Mutating a minibinder against a HicA family toxin

The target was an addiction module toxin of the HicA family, from Candidatus Uhrbacteria.

Target sequence: MPHFPALCYHDCVRLARERGFVFWRAGKGSHEIWMRSSDRRRTVIPHHGAAPIKRKTVKGILDDLQIDYRDLM

Starting binder sequence: MSALDRRQAEEILRKYKTARALLNFLGQIVEEYMDIEKKLPPGKREKFREVLDAAMRVHARIAEMREAGATDFREPVEEFVRLIRRLKELAQ

Modelled complex:
Amino acid sequence: MPHFPALCYHDCVRLARERGFVFWRAGKGSHEIWMRSSDRRRTVIPHHGAAPIKRKTVKGILDDLQIDYRDLM
Amino acid sequence: MSALDRRQAEEILRKYKTARALLNFLGQIVEEYMDIEKKLPPGKREKFREVLDAAMRVHARIAEMREAGATDFREPVEEFVRLIRRLKELAQ
């Protein structure tokens, strides 16, 4: 199990904005697609409000944002 | 800018009254042209990509304007429509 803090929607949005991503469009269910137009990278962020996002999903988001999850520890 | 582009932008803004709905619609259009880009011969692809990237930057500008509290998206939607018209021409 990765040793890093639980992240919610708002945490992931803040990190995405710091990396130059902006809201792109709604996806399926509560998912939002965020994109960086300079290189067309995208990530999918579930909007569950303040509820923690599953750690496997957070790792995928951080990989898309090019953030080493260990730097959050 | 053509009067047709301005009219089309007005129709889009009338139909998609929130920034979120607008961004959803415009993003879907861009994705359709991303699919067209993949099918273009390599000789046509470079210029098409340049215009498509500009349309993506306009979409990103609308998203940034929304976060800054903007309520008037007429100018960037007019630019977006103009860029889409250019993409249609380049795909001929």

Every structure and outcome here was predicted by computation, not measured in an experiment.

The first design changed the binder's arginine 49 to lysine. Arg49, in helix 3, sat near another positive charge, the target's Arg40. Tighter binding was computed for this mutation. Lys49 only grazed Arg40, so the shorter side chain probably eased the repulsion. This became the parent sequence, the best so far and the base for further mutations.

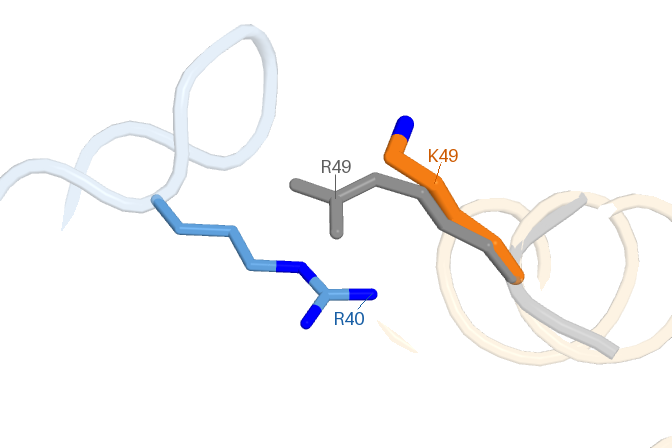
Arginine 49 to lysine near Arg40, with the old side chain in gray, the new one in orange and target residues in blue. Each close-up shows one of several predicted models, with close polar atoms joined by dashes; the text goes by what most predictions agree on, which may be fewer bonds.

Next came leucine 52 to tryptophan with aspartate 53 to glutamine, both in helix 3. Leu52 had brushed the target's Arg40, and Asp53 had formed a salt bridge with it. The prediction was a large loss in affinity relative to the parent sequence. Trp52 made little contact, neutral Gln53 merely lay against Arg40, and the binder's Glu37 lost its own bridge to that arginine. Lost charge pairing was a likely cause, though the tryptophan's bulk may have contributed.

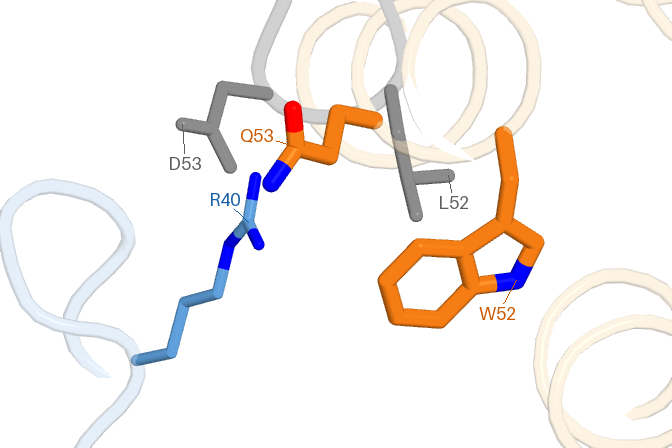
Leucine 52 to tryptophan and aspartate 53 to glutamine, with the target's Arg40.

Glutamate 31 to tyrosine was paired with arginine 66 to tyrosine. From helix 2, Glu31 had hydrogen-bonded to the target's Trp24 and formed a salt bridge with its Arg25, while Arg66 in helix 3 had skimmed its Phe23. Predicted binding fell far behind that of the parent sequence. Tyr31 rested on Arg25 without either polar interaction, and Tyr66 held no lasting contact. Either mutation could have been responsible.

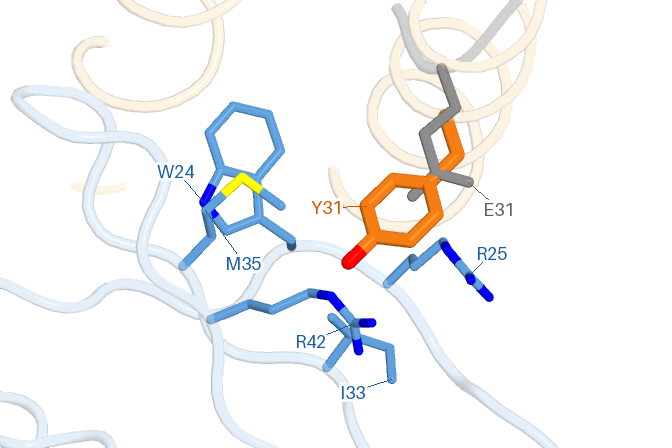
Glutamate 31 to tyrosine, with the target's Trp24, Arg25, Ile33, Met35 and Arg42.

Another design changed glutamate 37 to proline in helix 2, where the glutamate had bridged to the target's Arg40. Much weaker binding was computed. Pro37 made no persistent contact, and the binder's Glu31 and Met56 lost contacts with the target's Trp24 and Met35, respectively. Proline has no charge and no backbone NH, so it probably disturbed the helix as well as removing the bridge.

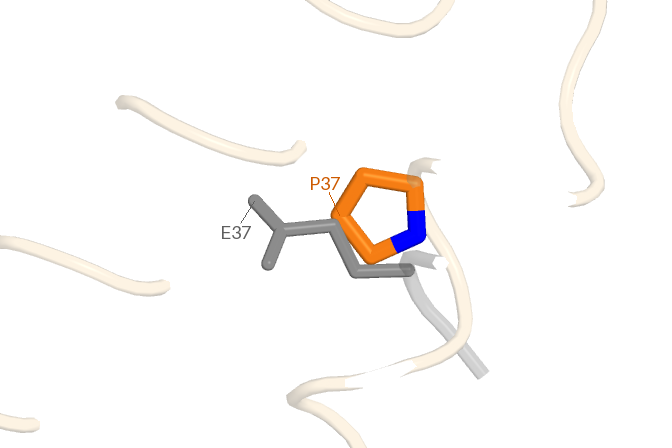
Glutamate 37 to proline, with the old binder laid onto the new pose and no target residue near enough to draw.

Glutamate 31 to tyrosine was then tried alone, again replacing the partner of the target's Trp24 and Arg25. The binder was predicted to lose much of its affinity. Tyr31 lay against the target's Arg25, Ile33 and Met35, but the hydrogen bond and salt bridge were gone. This mutation was therefore damaging by itself, suggesting that a carboxylate mattered more here than broad packing.

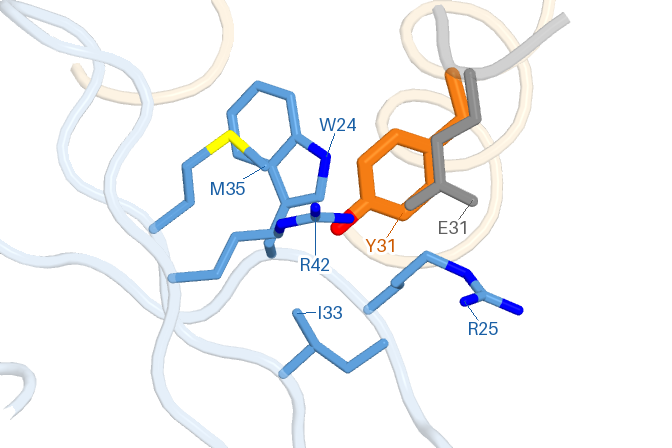
Glutamate 31 to tyrosine alone, with the target's Trp24, Arg25, Ile33, Met35 and Arg42.

Lysine 49 to glutamine came with alanine 63 to leucine, both in helix 3. Lys49 had grazed the target's Arg40, and Ala63 had sat against its Val22. Modelled binding trailed the parent sequence badly. Gln49 remained peripheral, while Leu63 met the target's Phe23 instead of Val22, and the binder's Arg20 and Leu23 came off that ring. The leucine may have shifted the pose, though it was not tested alone.

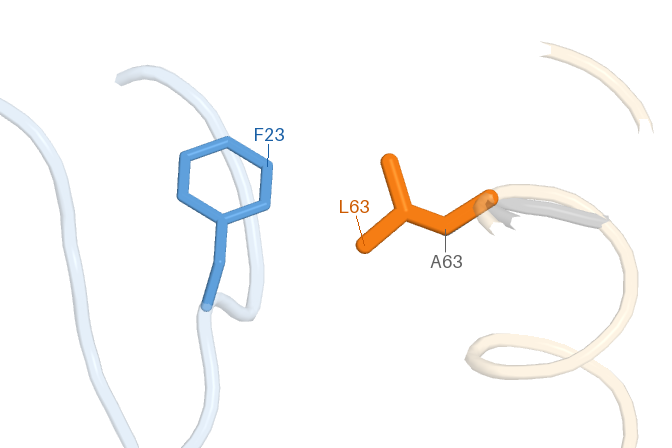
Alanine 63 to leucine near the target's Phe23, with the old binder laid onto the new pose.

The next design combined glutamate 37 to glutamine with leucine 52 to tyrosine. Glu37 had paired with the target's Arg40, which Leu52 only brushed. The computed result was far weaker binding. Tyr52 leaned on Arg40, but Gln37 hardly reached it, and the binder's Glu31 lost its hydrogen bond to the target's Trp24. As before, an acid had been removed and an aromatic added beside Arg40, so the effects could not be separated.

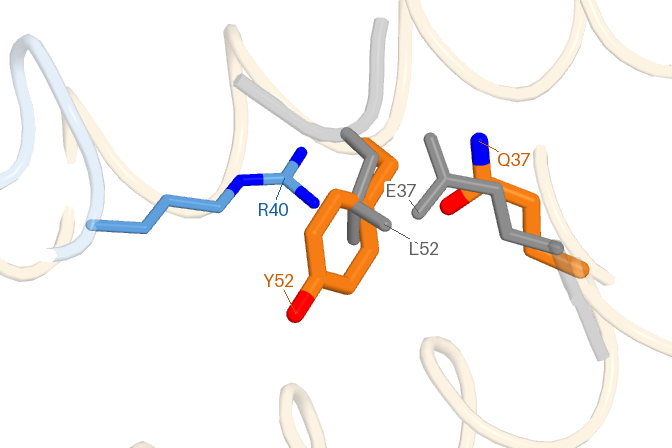
Glutamate 37 to glutamine and leucine 52 to tyrosine, with the target's Arg40.

Arginine 20 to methionine was tried with alanine 63 to aspartate. Arg20, in helix 2, had rested on the target's Phe23 and bridged to its Glu32, while Ala63 had touched its Val22. Predicted affinity was about level with the parent sequence, which was kept. Met20 retained only the Phe23 contact. Asp63 fitted against Val22 and Phe23, hydrogen-bonded to the Phe23 backbone and bridged to the target's Arg17, so one salt bridge may have offset the loss of the other.

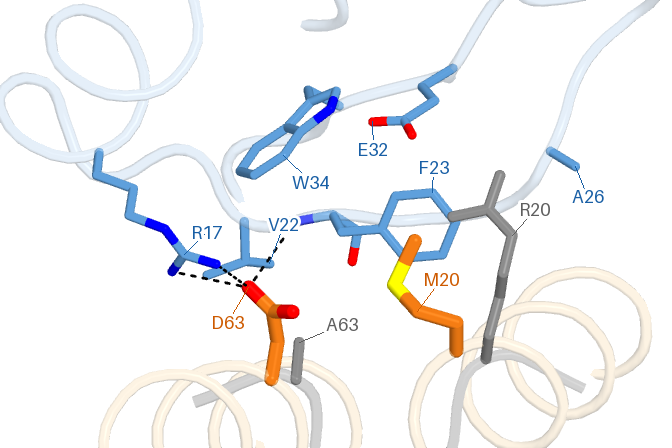
Arginine 20 to methionine and alanine 63 to aspartate, with the target's Arg17, Val22, Phe23, Ala26, Glu32 and Trp34.

Then came histidine 59 to tyrosine in helix 3. His59 had lain against the target's Trp24 and hydrogen-bonded to its backbone. Predicted binding dropped far below that of the parent sequence. The variant could not be placed reliably on the target, so its contacts were unknown. The longer tyrosine plausibly could not fit while preserving the hydrogen bond to that strand.

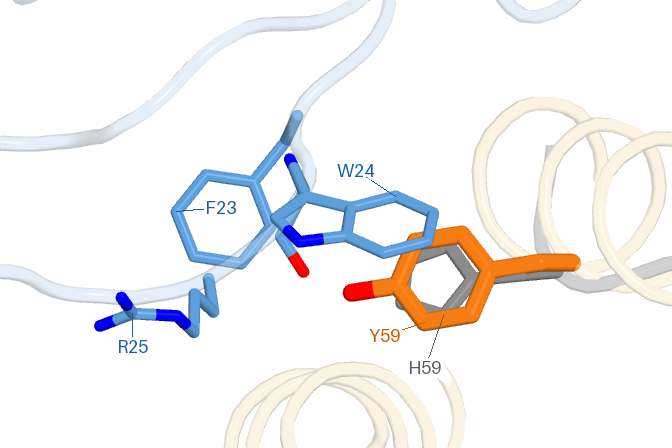
Histidine 59 to tyrosine, laid onto the earlier design's pose, with the target's Phe23, Trp24 and Arg25.

Valine 30 to arginine was combined with arginine 57 to methionine. Val30, in helix 2, had pressed against the target's Trp24, and Arg57, in helix 3, had skimmed its Ser37. Much weaker binding was computed, again without a trustworthy binding arrangement. A long, charged residue probably suited Val30's hydrophobic spot poorly, but Met57 could not be ruled out.

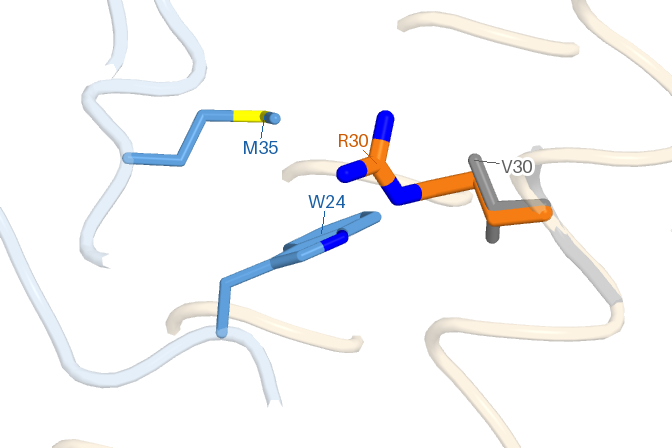
Valine 30 to arginine, laid onto the earlier design's pose, with the target's Trp24 and Met35.

Another design changed arginine 66 to isoleucine, replacing a side chain that only brushed the target's Phe23. A loss in affinity relative to the parent sequence was predicted. Ile66 had no stable contact, and the binder's Arg20 gained a hydrogen bond to the target's Tyr9. The contacts did not explain the decline.

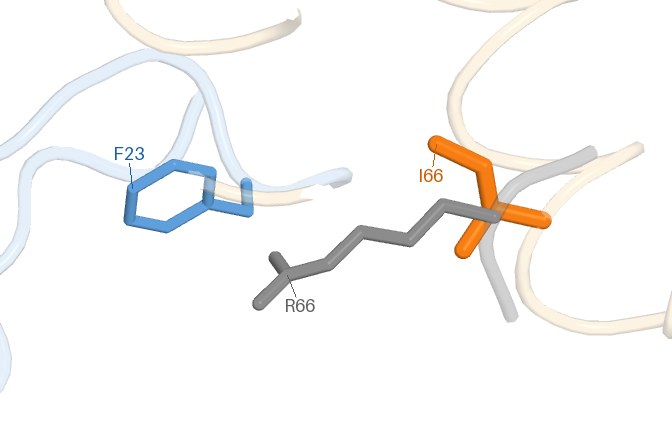
Arginine 66 to isoleucine, with the target's Phe23.

Glutamate 37 to tyrosine came with alanine 60 to isoleucine. Glu37 had bridged to the target's Arg40, while Ala60, in helix 3, had lightly touched its Val22 and Ser37. Modelled binding lagged far behind the parent sequence. Tyr37 found no steady partner, Ile60 met the target's Met35 and Ser37, and the binder's Glu31 and Met56 lost contacts with the target's Trp24. The missing acid fitted the earlier results at position 37, though crowding by Ile60 was also possible.

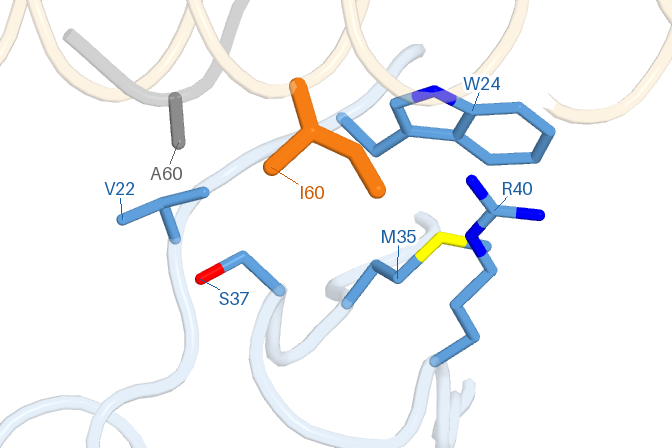
Alanine 60 to isoleucine, with the target's Val22, Trp24, Met35, Ser37 and Arg40.

Next was leucine 23 to phenylalanine in helix 2, where the leucine had rested on the target's Phe23. The computation gave far weaker binding. The new ring reached the target's Phe23, Trp24 and Arg25, but the binder's Arg20 lost its contacts with the target's Phe23 and Glu32, and His59 lost its bond to the Trp24 backbone. The extra bulk apparently pushed neighbouring binder residues out of position.

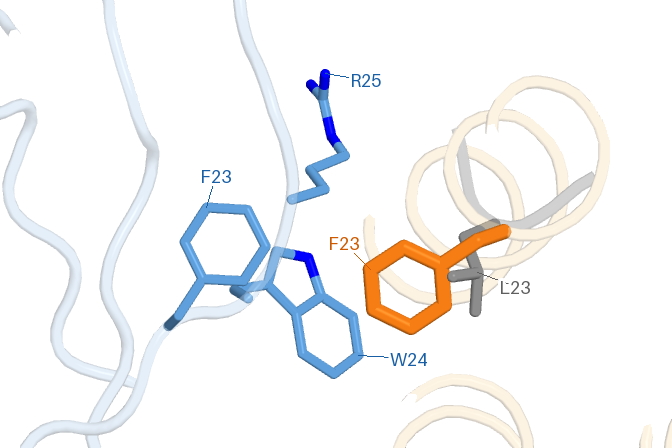
Leucine 23 to phenylalanine near the target's Phe23, Trp24 and Arg25, with the old binder laid onto the new pose.

Glutamate 31 to aspartate was paired with methionine 56 to isoleucine. Glu31 had engaged the target's Trp24 and Arg25, and Met56, in helix 3, had nestled among its Trp24, Met35, Ser37 and Arg40. The binder was predicted to gain affinity over the parent sequence. Asp31 kept the glutamate's interactions, sat against Trp24 and also bridged to the target's Arg42. Ile56 kept the methionine's partners, and the binder's Met34 now touched Met35. Shorter, less flexible side chains with similar chemistry may have fitted more snugly, though neither was tested alone. Both were carried into the new parent sequence.

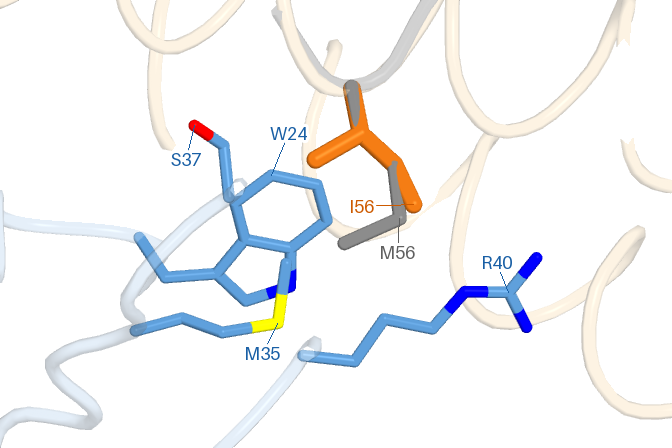
Methionine 56 to isoleucine, with the target's Trp24, Met35, Ser37 and Arg40.

Asparagine 24 to threonine was then combined with glutamate 67 to glutamine. Asn24, in helix 2, had hydrogen-bonded to the backbone of the target's Ala26, and Glu67, in helix 3, had bridged to its Arg17. Predicted binding resembled that of the parent sequence, which stayed in place. Thr24 kept the backbone bond and touched the target's Arg25, while Gln67 hydrogen-bonded to Arg17. Both seemed to be adequate polar substitutes.

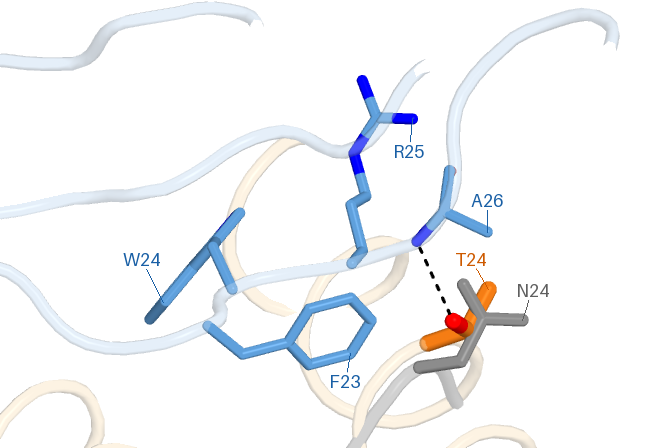
Asparagine 24 to threonine in the double mutant, with the target's Phe23, Trp24, Arg25 and Ala26.

Asparagine 24 to threonine was also tried alone, replacing the partner of the target's Ala26 backbone. Essentially unaltered binding was computed, and the mutation was not kept. Thr24 again made that hydrogen bond and touched Arg25, so a hydroxyl could apparently do the amide's job.

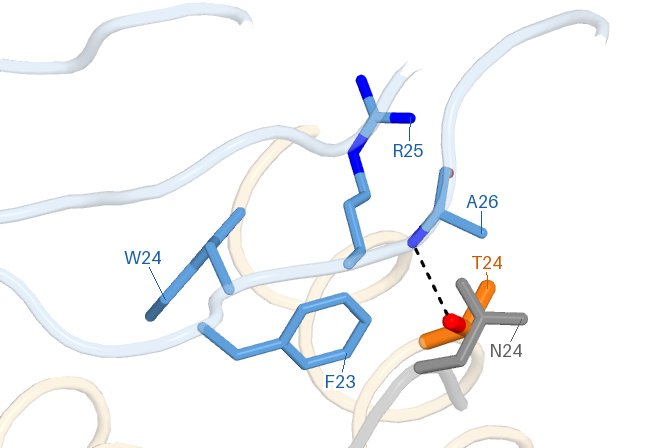
Asparagine 24 to threonine alone, with the target's Phe23, Trp24, Arg25 and Ala26.

Glutamate 67 to glutamine alone replaced the acid paired with the target's Arg17. Affinity was expected to stay on a par with the parent sequence, which was retained. Gln67 still lay against Arg17 and hydrogen-bonded to it, suggesting that the charge was dispensable here.

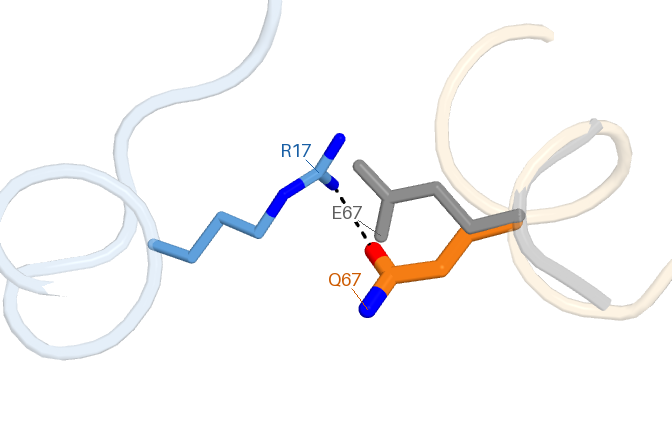
Glutamate 67 to glutamine, with the target's Arg17.

Alanine 21 to serine came with glutamine 28 to glutamate, both in helix 2. Ala21 had no regular target contact, and Gln28 had just grazed the target's Arg25. Modelled binding was similar to that of the parent sequence, and neither mutation was kept. Ser21 stayed clear of the target and Glu28 formed no salt bridge, so both were probably too peripheral to matter.

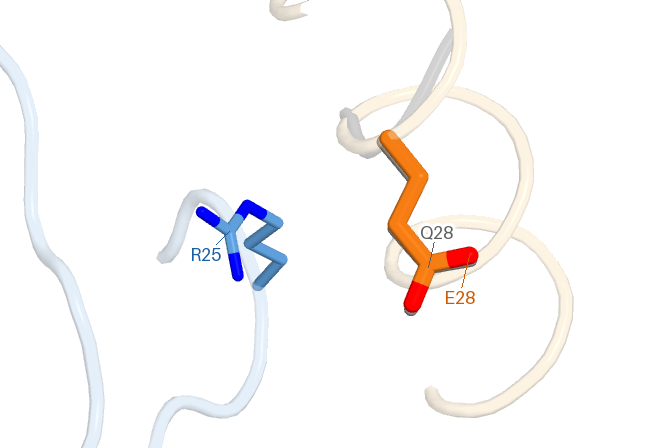
Glutamine 28 to glutamate, with the target's Arg25.

Arginine 20 to lysine was paired with leucine 23 to tryptophan. Both original residues had rested on the target's Phe23, and Arg20 had also bridged to its Glu32. Far weaker binding was computed. Trp23 still touched Phe23, but Lys20 lost steady contact, and the binder's Ala63 and Glu67 no longer lay against the target's Val22 and Arg17. This echoed the phenylalanine result and suggested crowding at position 23, although the lysine may have shared the blame.

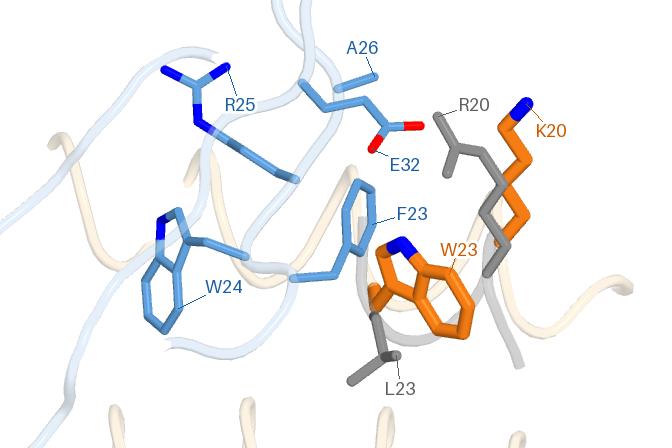
Arginine 20 to lysine and leucine 23 to tryptophan, with the target's Phe23, Trp24, Arg25, Ala26 and Glu32.

The best design overall carried arginine 49 to lysine, glutamate 31 to aspartate and methionine 56 to isoleucine. It was predicted to bind far better than the starting binder, with a confidently modelled interface.

Final binder sequence: MSALDRRQAEEILRKYKTARALLNFLGQIVDEYMDIEKKLPPGKREKFKEVLDAAIRVHARIAEMREAGATDFREPVEEFVRLIRRLKELAQ

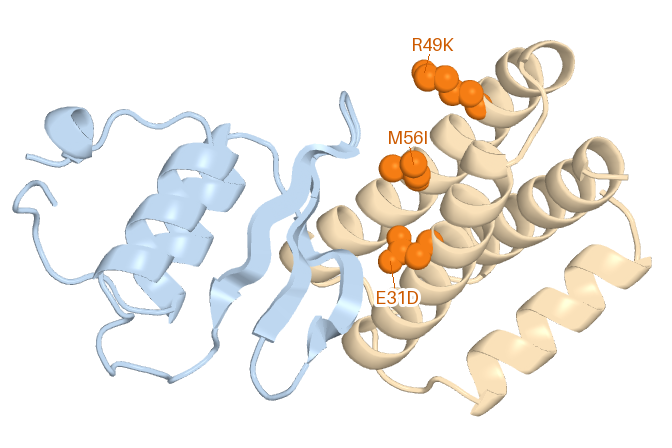
The final complex, with the target in pale blue, the binder in pale orange and the side chains that differ from the start as orange spheres.

The predictions favored a binder that laid helices 2 and 3 over the target's Phe23 and Trp24 with modestly sized side chains: leucine at 23, valine at 30, isoleucine or methionine at 56, and histidine at 59 bonding to the strand backbone. Around that core they favored acids facing the target's arginines, with Asp31 toward Arg25 and Arg42, and Glu37 and Asp53 toward Arg40, where lysine at nearby 49 was preferred to arginine. Position 24 accepted asparagine or threonine, 67 accepted glutamate or glutamine, and 66 did better as arginine than isoleucine. Arg20 paired with the target's Glu32, though methionine there was tolerated alongside Asp63.

The changes to avoid, by these predictions, were larger aromatics at 23, 31 and 59, and proline at 37. Losing the acids beside Arg40, or adding bulk at 30, 52, 60 or 63, also looked risky, although that evidence came mostly from double mutants. Extra contacts from a larger side chain were repeatedly predicted not to help when established polar interactions were lost.